Designing a minibinder against a streptococcal GNAT family acetyltransferase

This site on a GNAT family acetyltransferase from Streptococcus sets acidic side chains among aromatic rings and small nonpolar residues. A binder has to cover the greasy surfaces without stranding charged groups away from water or a polar partner. The starting design is a three-helix minibinder of 86 residues. All structures and binding effects here are model predictions, so experiments might show otherwise.

Target sequence: MTREREPYPLEERTDLTVLEASTAHIEVIADFQMKAFKESKEQALHYAKGALEDENGKLYTVMRGDTVLSSCTVDFSTDYNYFYGFAVVEDCRGQGIGTYFMKRLVNQLIAENEKAFQIAVESANIAAKHLYEKLGFKEQTQVFYVKTLT

Starting binder, the first parent sequence: SSEERVRKFIARAERRMEEFMAGVTKEDTFAQARDRLNKVVEEMREDLEEEFEKGVFSEEQAEFLEEVIDQLKEKYMTKLRLFFRQ

Computed backbone of the complex, before any changes:
């Protein structure tokens, strides 16, 4: 799904901090991701470490105090700011945390580079698709070849 | 025929991508798998350029096959992002 570079109107929430993760955050982010993606601690640590070691990527989180409420990875290796691995704590769903995080992060990235935005979503994940559509992401026209008869 | 050569190129490209994806495991990082995908894509582009220089494909066919490779790259890059973060 793709979105243009138009910034969001957004009021800062002083109870929330959006930041780029560092090695100091790996454990708390891995604990969050273990629950959000229903995977082992070992796999969650591997993902978080891999994201931090990627020279063409960054791992972001939104926190309230010391509590991780959401995380997302951005892949910068293409012509897009490509979001993947977006998750919000189950207890906070419906509280606008995911919406705030995505808007805040998009506005920050607009200031940092000239790229538009893409997000990965499973075709079966209807709830995530609705969220991303409300955020202004559109499904791309998928053209899997065009038959050329000559 | 030239149409048959186009179809064979596409079938080969699809097979290379499926073989690439079958080799991706959770022991990889996204960055490692992405680098391997980019190498496979580069190899396919080199193959196409070489065949075009030999006159195997018309300019229009070569342009179409470049788009096929680009679509395959995008499809499998999305698969990688989802695989490493379901």

1. Swap in E19D and the binder is predicted to bind much like the parent sequence. Position 19 in helix 1 has no lasting target contact as either glutamate or aspartate, so shortening this acid probably matters little. The mutation is not kept.

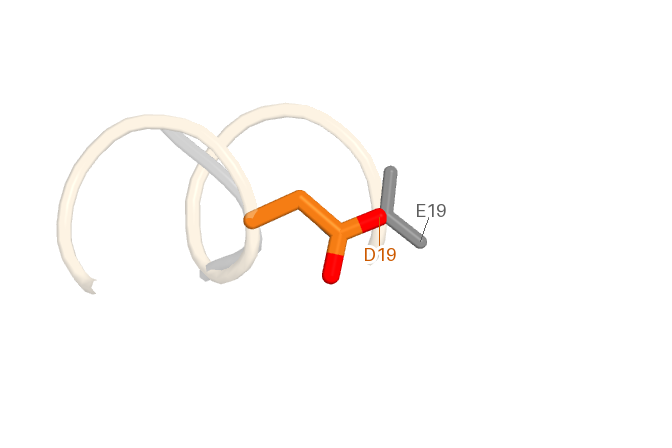
E19D, with the old side chain gray and the new one orange; target residues, blue in other close-ups, are too distant to appear. Dashes in these pictures mark polar contacts in a single prediction; only those that persist from model to model count as bonds in the text.

2. This trial tests E3Q, E27D and V68I; predicted binding drops. Binder residue 3 still only grazes the target's end, and residue 27 keeps its backbone hydrogen bond to target His46. In helix 3, however, Ile68 loses the packing that Val68 has on target Tyr145, and binder Glu14 also lets go of that ring. These losses may outweigh new contacts from binder Lys26 and Thr29, though no mutation is isolated. The parent sequence stands.

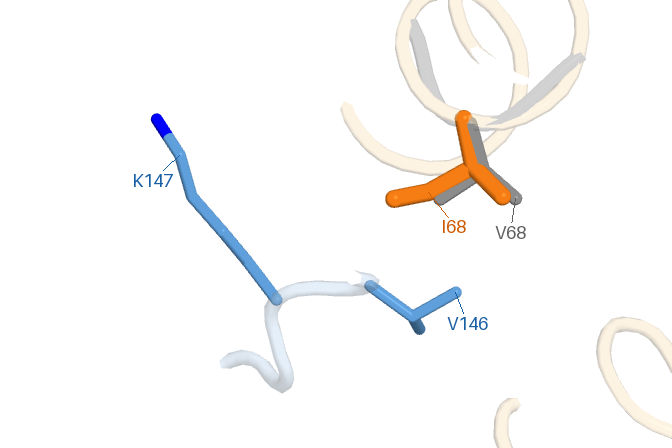
V68I near target Val146 and Lys147, with the old binder laid onto the new pose.

3. The combination of E14H, R34H and K75R is a large predicted setback. In the parent sequence, Glu14 hydrogen-bonds to target Tyr145, Arg34 in helix 2 forms salt bridges with target Asp54 and Asp75, and Lys75 rests against target Phe144. The mutant cannot be placed reliably, so its contacts are unknown. Histidine, shorter and mostly neutral, is plausibly a poor substitute for arginine between two acids, but the other mutations may contribute. None is kept.

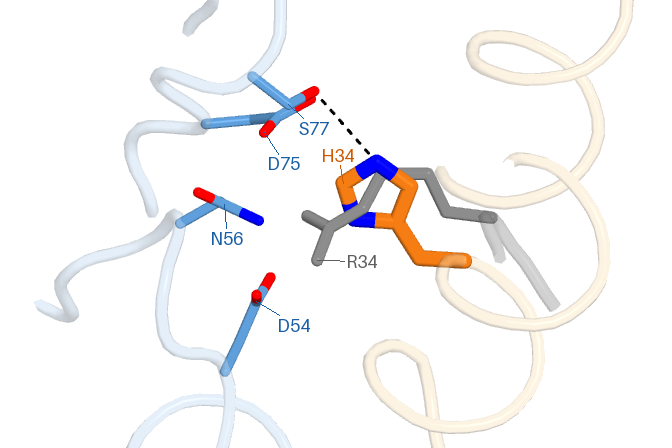
R34H with target Asp54, Asn56, Asp75 and Ser77.

4. When R81Y is introduced into the parent sequence, modelled binding improves. Binder Arg81, in helix 3, forms a salt bridge with target Asp75 and lies against target Tyr82 and Tyr84. Tyrosine keeps both aromatic neighbours while hydrogen-bonding to Asp75 and packing against it. A ring tipped with a hydroxyl seems to suit this partly aromatic, partly acidic patch. Binder Lys26 also gains a backbone hydrogen bond to target Gln43, and binder Phe84 meets target Tyr47. R81Y is carried forward.

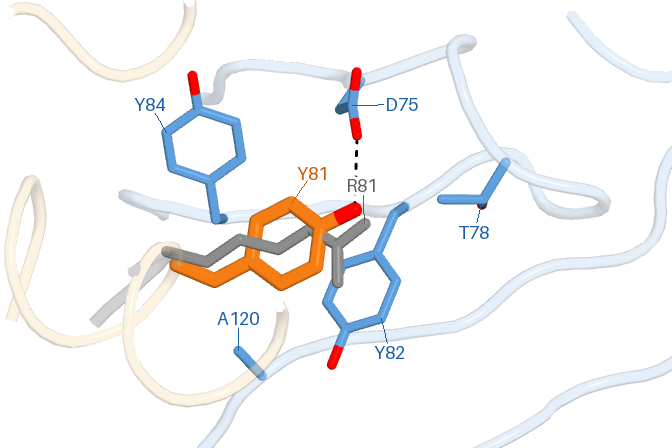
R81Y with target Asp75, Tyr82, Tyr84 and Ala120.

5. Swap in E3W, D35S and N38D and the design ends up a stronger binder, by prediction. None of these positions, in helices 1 and 2, holds a steady target contact before or after. Binder Gln71 gains packing on target Val143, but the contacts do not clearly explain the improvement. All three mutations join the parent sequence.

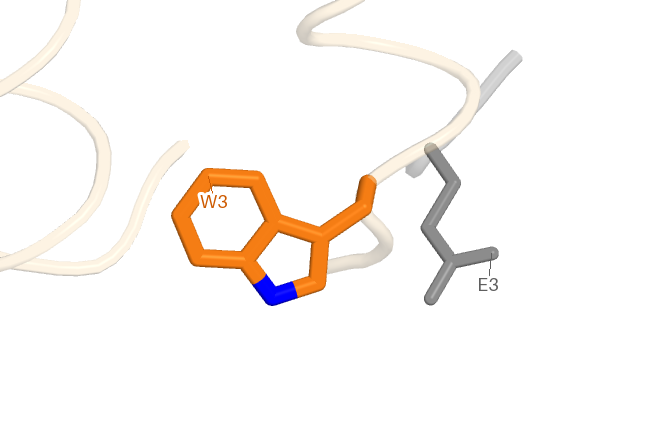
E3W, with no target residue close enough to draw.

6. This trial tests D70P, L72I and T78E; computed binding rises. All lie in helix 3. Position 70 stays off the target, position 72 loses a faint touch on target Tyr145, and position 78 still only brushes target Tyr82. The contacts leave the gain unexplained, and proline usually strains a helix. The three are carried forward as a set.

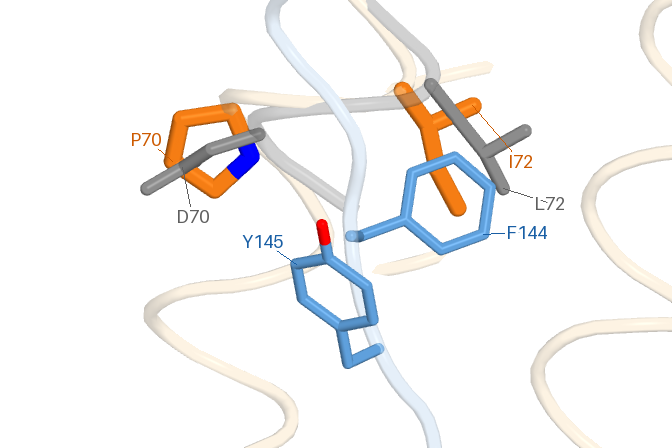
L72I and D70P with target Phe144 and Tyr145.

7. S1R is predicted to be a wash. Neither side chain at the binder's amino terminus engages the target, and a new contact between binder Phe64 and target Lys147 brings no evident benefit. Ser1 stays.

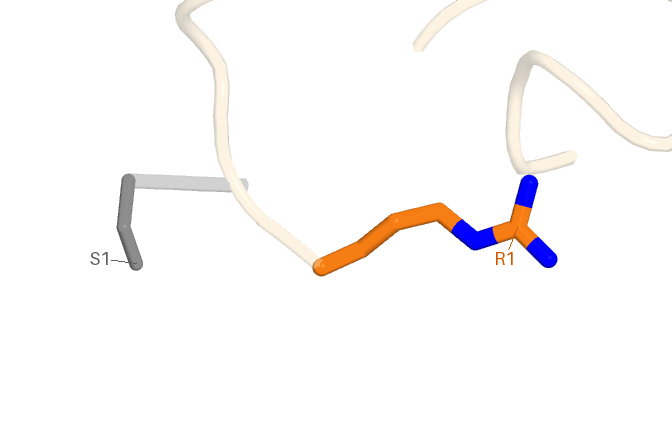
S1R, with the old binder laid onto the new pose and no target residue near enough to draw.

8. When E27F, E74R and Q86L enter the parent sequence, predicted binding weakens. Each removes a hydrogen bond: the backbone bond between loop residue 27 and target His46, the bond from Glu74 in helix 3 to target Gln118, and the bond from terminal Gln86 to target Glu122. Leu86 still leans on Glu122, but its side chain offers the acid no donor. Binder Tyr81 and Leu82 also lose some packing. The cost may be shared among these losses, and the set is discarded.

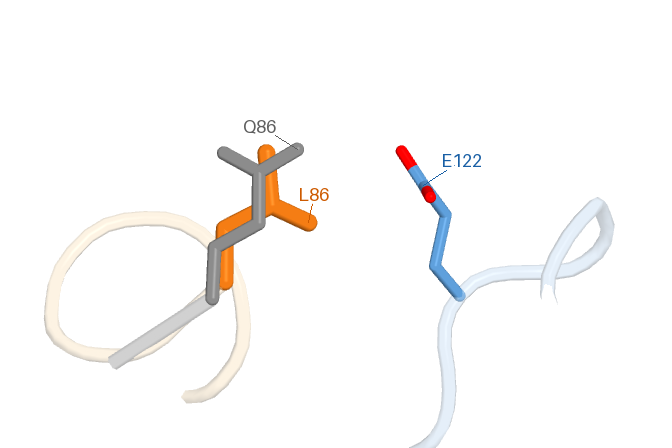
Q86L beside target Glu122.

9. Swap in W3Q and modelled binding stays close to that of the parent sequence. Binder Trp3 now rests on target Leu149, whereas Gln3 hydrogen-bonds to that residue's backbone. One contact apparently replaces the other, suggesting that the large ring is dispensable. Trp3 is retained.

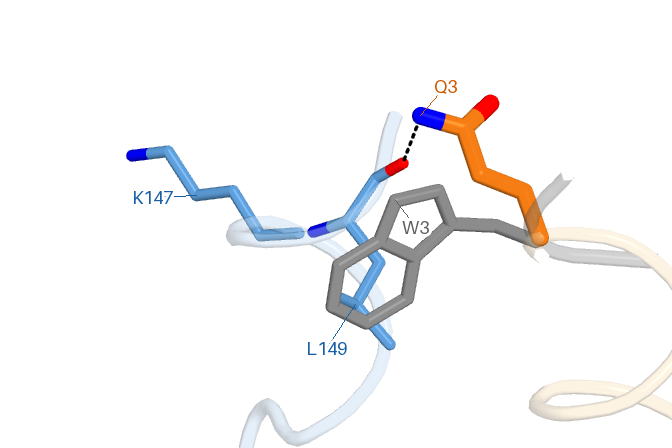
W3Q with target Lys147 and Leu149.

10. This trial tests S2D, E78M and Y81L; predicted binding drops sharply. Binder residue 2 remains off the target, and residue 78 still skims target Tyr82. Leu81 keeps packing on target Tyr82, Tyr84 and Ala120 but loses both the hydrogen bond and the packing with Asp75. Losing that partner is the likeliest cause, although Y81L is not tested alone. The parent sequence is unchanged.

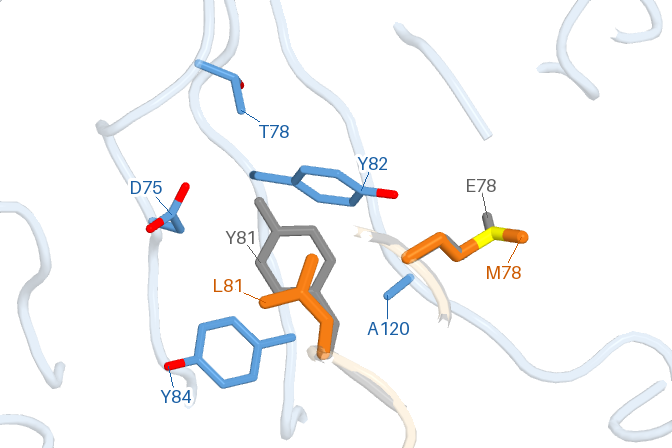
Y81L and E78M with target Asp75, Tyr82, Tyr84 and Ala120.

11. Q86R is expected to make little difference to binding. Binder Arg86 still lies against target Glu122, but loses glutamine's hydrogen bond and forms no salt bridge in its place. That bond therefore seems expendable and is unlikely to explain trial 8 by itself. Gln86 stays.

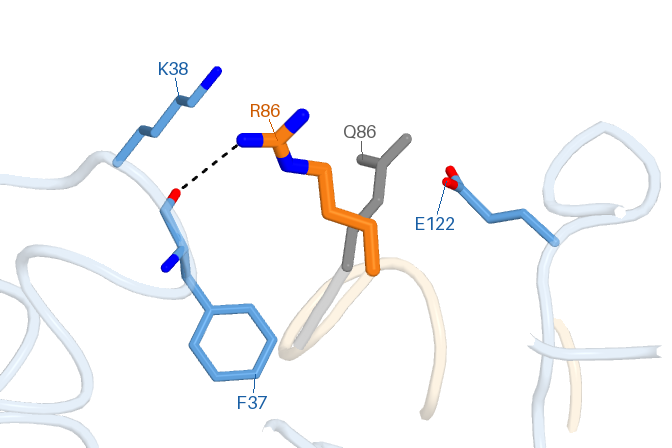
Q86R with target Phe37, Lys38 and Glu122.

12. When I10L, K26A and R34I are introduced, computed binding is greatly weakened. Binder Leu10 gains packing on target Thr148, and Ala26 makes a backbone hydrogen bond to target Gln43. Ile34, however, gives up the salt bridges to target Asp54 and Asp75 and the contact with Ser77. A short hydrocarbon cannot pair with those acids, which probably dominates here and agrees with trial 3, though neither trial isolates position 34. The set is dropped.

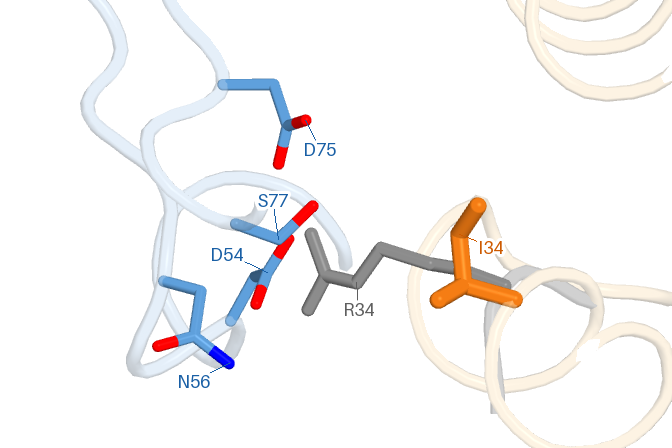
R34I with target Asp54, Asn56, Asp75 and Ser77.

13. Swap in K26Q, D28L and Y81F and the design becomes a far weaker binder in the model. In the binder's loop, Gln26 gains a backbone hydrogen bond to target Gln43 while Leu28 loses one to target His46. Phe81 still sits against target Asp75, Tyr82 and Tyr84, but leaves Ala120 and has no hydroxyl to offer Asp75. Binder Arg85 also loses its packing on target Tyr84. The missing hydroxyl is a plausible cause, as is the altered loop. None of the mutations is kept.

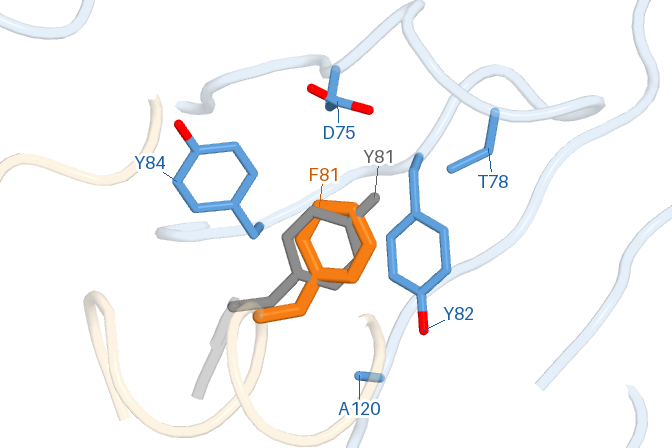
Y81F with target Asp75, Tyr82, Tyr84 and Ala120.

14. This trial tests S2G; predicted binding holds steady. Neither residue makes a stable target contact, and a new hydrogen bond from binder Glu74 to target Gln140 has no apparent effect. Ser2 remains.

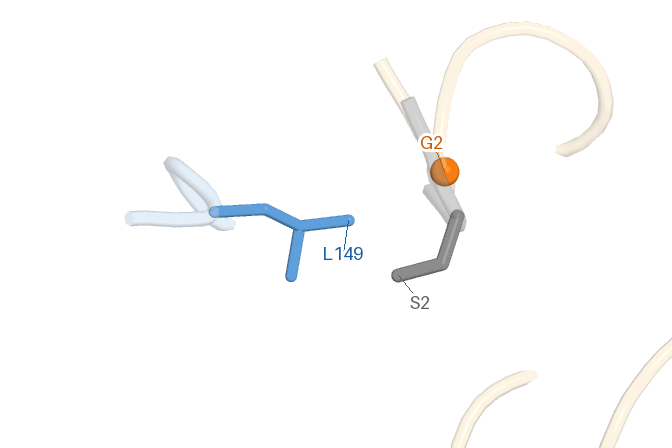
S2G with target Leu149.

15. I10V is likely a wash, according to the model. In helix 1, the smaller valine settles against target Tyr145 and Leu149, where Ile10 of the parent sequence has no persistent contact. Added packing evidently need not improve a design, and Ile10 is kept.

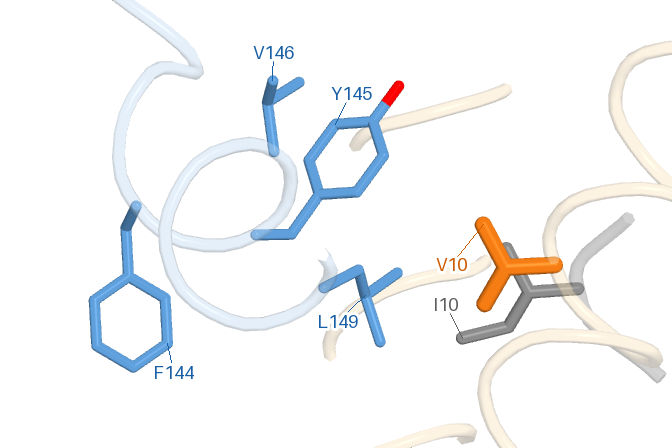
I10V with target Phe144, Tyr145, Val146 and Leu149.

16. When Y81R is introduced into the parent sequence, predicted binding is much weaker. Binder Arg81 restores the salt bridge to target Asp75 and still contacts Tyr82 and Tyr84, but lacks tyrosine's packing on Asp75 and Ala120. This single reversal isolates position 81 and suggests that a close-fitting ring with a hydrogen bond is worth more here than a charge pair. Tyr81 stays.

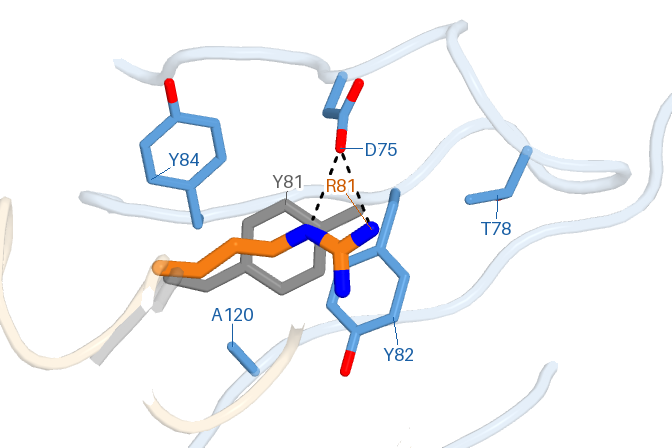
Y81R with target Asp75, Tyr82, Tyr84 and Ala120.

17. Together, E14P, D28E and Y81W are a severe computed setback. In the parent sequence, Glu14 has no steady target contact, Asp28 makes a backbone hydrogen bond with target His46, and Tyr81 bonds to target Asp75. No dependable bound arrangement emerges for the mutant, so contacts cannot explain the loss. Proline may disrupt helix 1, or tryptophan may fit poorly where tyrosine sits. The set is discarded.

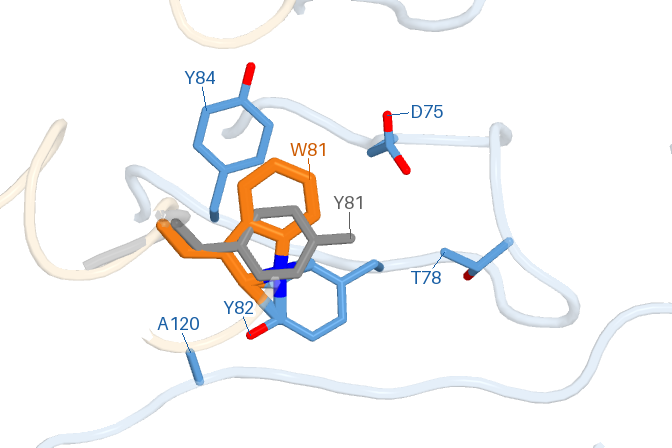
Y81W with target Asp75, Tyr82, Tyr84 and Ala120.

The best design overall comes from trial 6 and carries E3W, D35S, N38D, D70P, L72I, T78E and R81Y. It is predicted to bind far better than the start, with a confidently modelled interface.

Final binder: SSWERVRKFIARAERRMEEFMAGVTKEDTFAQARSRLDKVVEEMREDLEEEFEKGVFSEEQAEFLEEVIPQIKEKYMEKLYLFFRQ

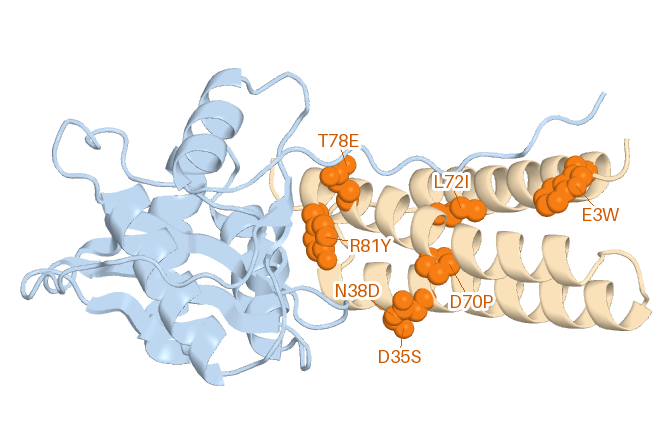
The final complex, with the target pale blue, the binder pale orange and side chains that differ from the start as orange spheres.

The predictions most clearly favor tyrosine at binder position 81, where it hydrogen-bonds to target Asp75 and packs among Tyr82, Tyr84 and Ala120. They also favor a long, positive arginine at position 34 to bridge target Asp54 and Asp75, though that evidence comes from combined mutations.

Several binder residues support the modelled interface but are never varied. Aromatic Phe30 lies on target Asp75 and Tyr84, nonpolar Leu82 covers target Ala120 to Glu122, and Arg85 pairs with target Glu39 and hydrogen-bonds to Gln33. Binder loop residues 27 and 28 hold target His46 through backbone hydrogen bonds, and sets that put bulky nonpolar residues there fare worse.

The predictions disfavor arginine at position 81, along with sets that place leucine, phenylalanine or tryptophan there or remove Arg34. They tolerate the single mutations tried at positions 1, 2, 3, 10, 19 and 86. Above all, they favor a binder that gives target Asp54 and Asp75 polar partners while packing closely on the neighbouring tyrosines.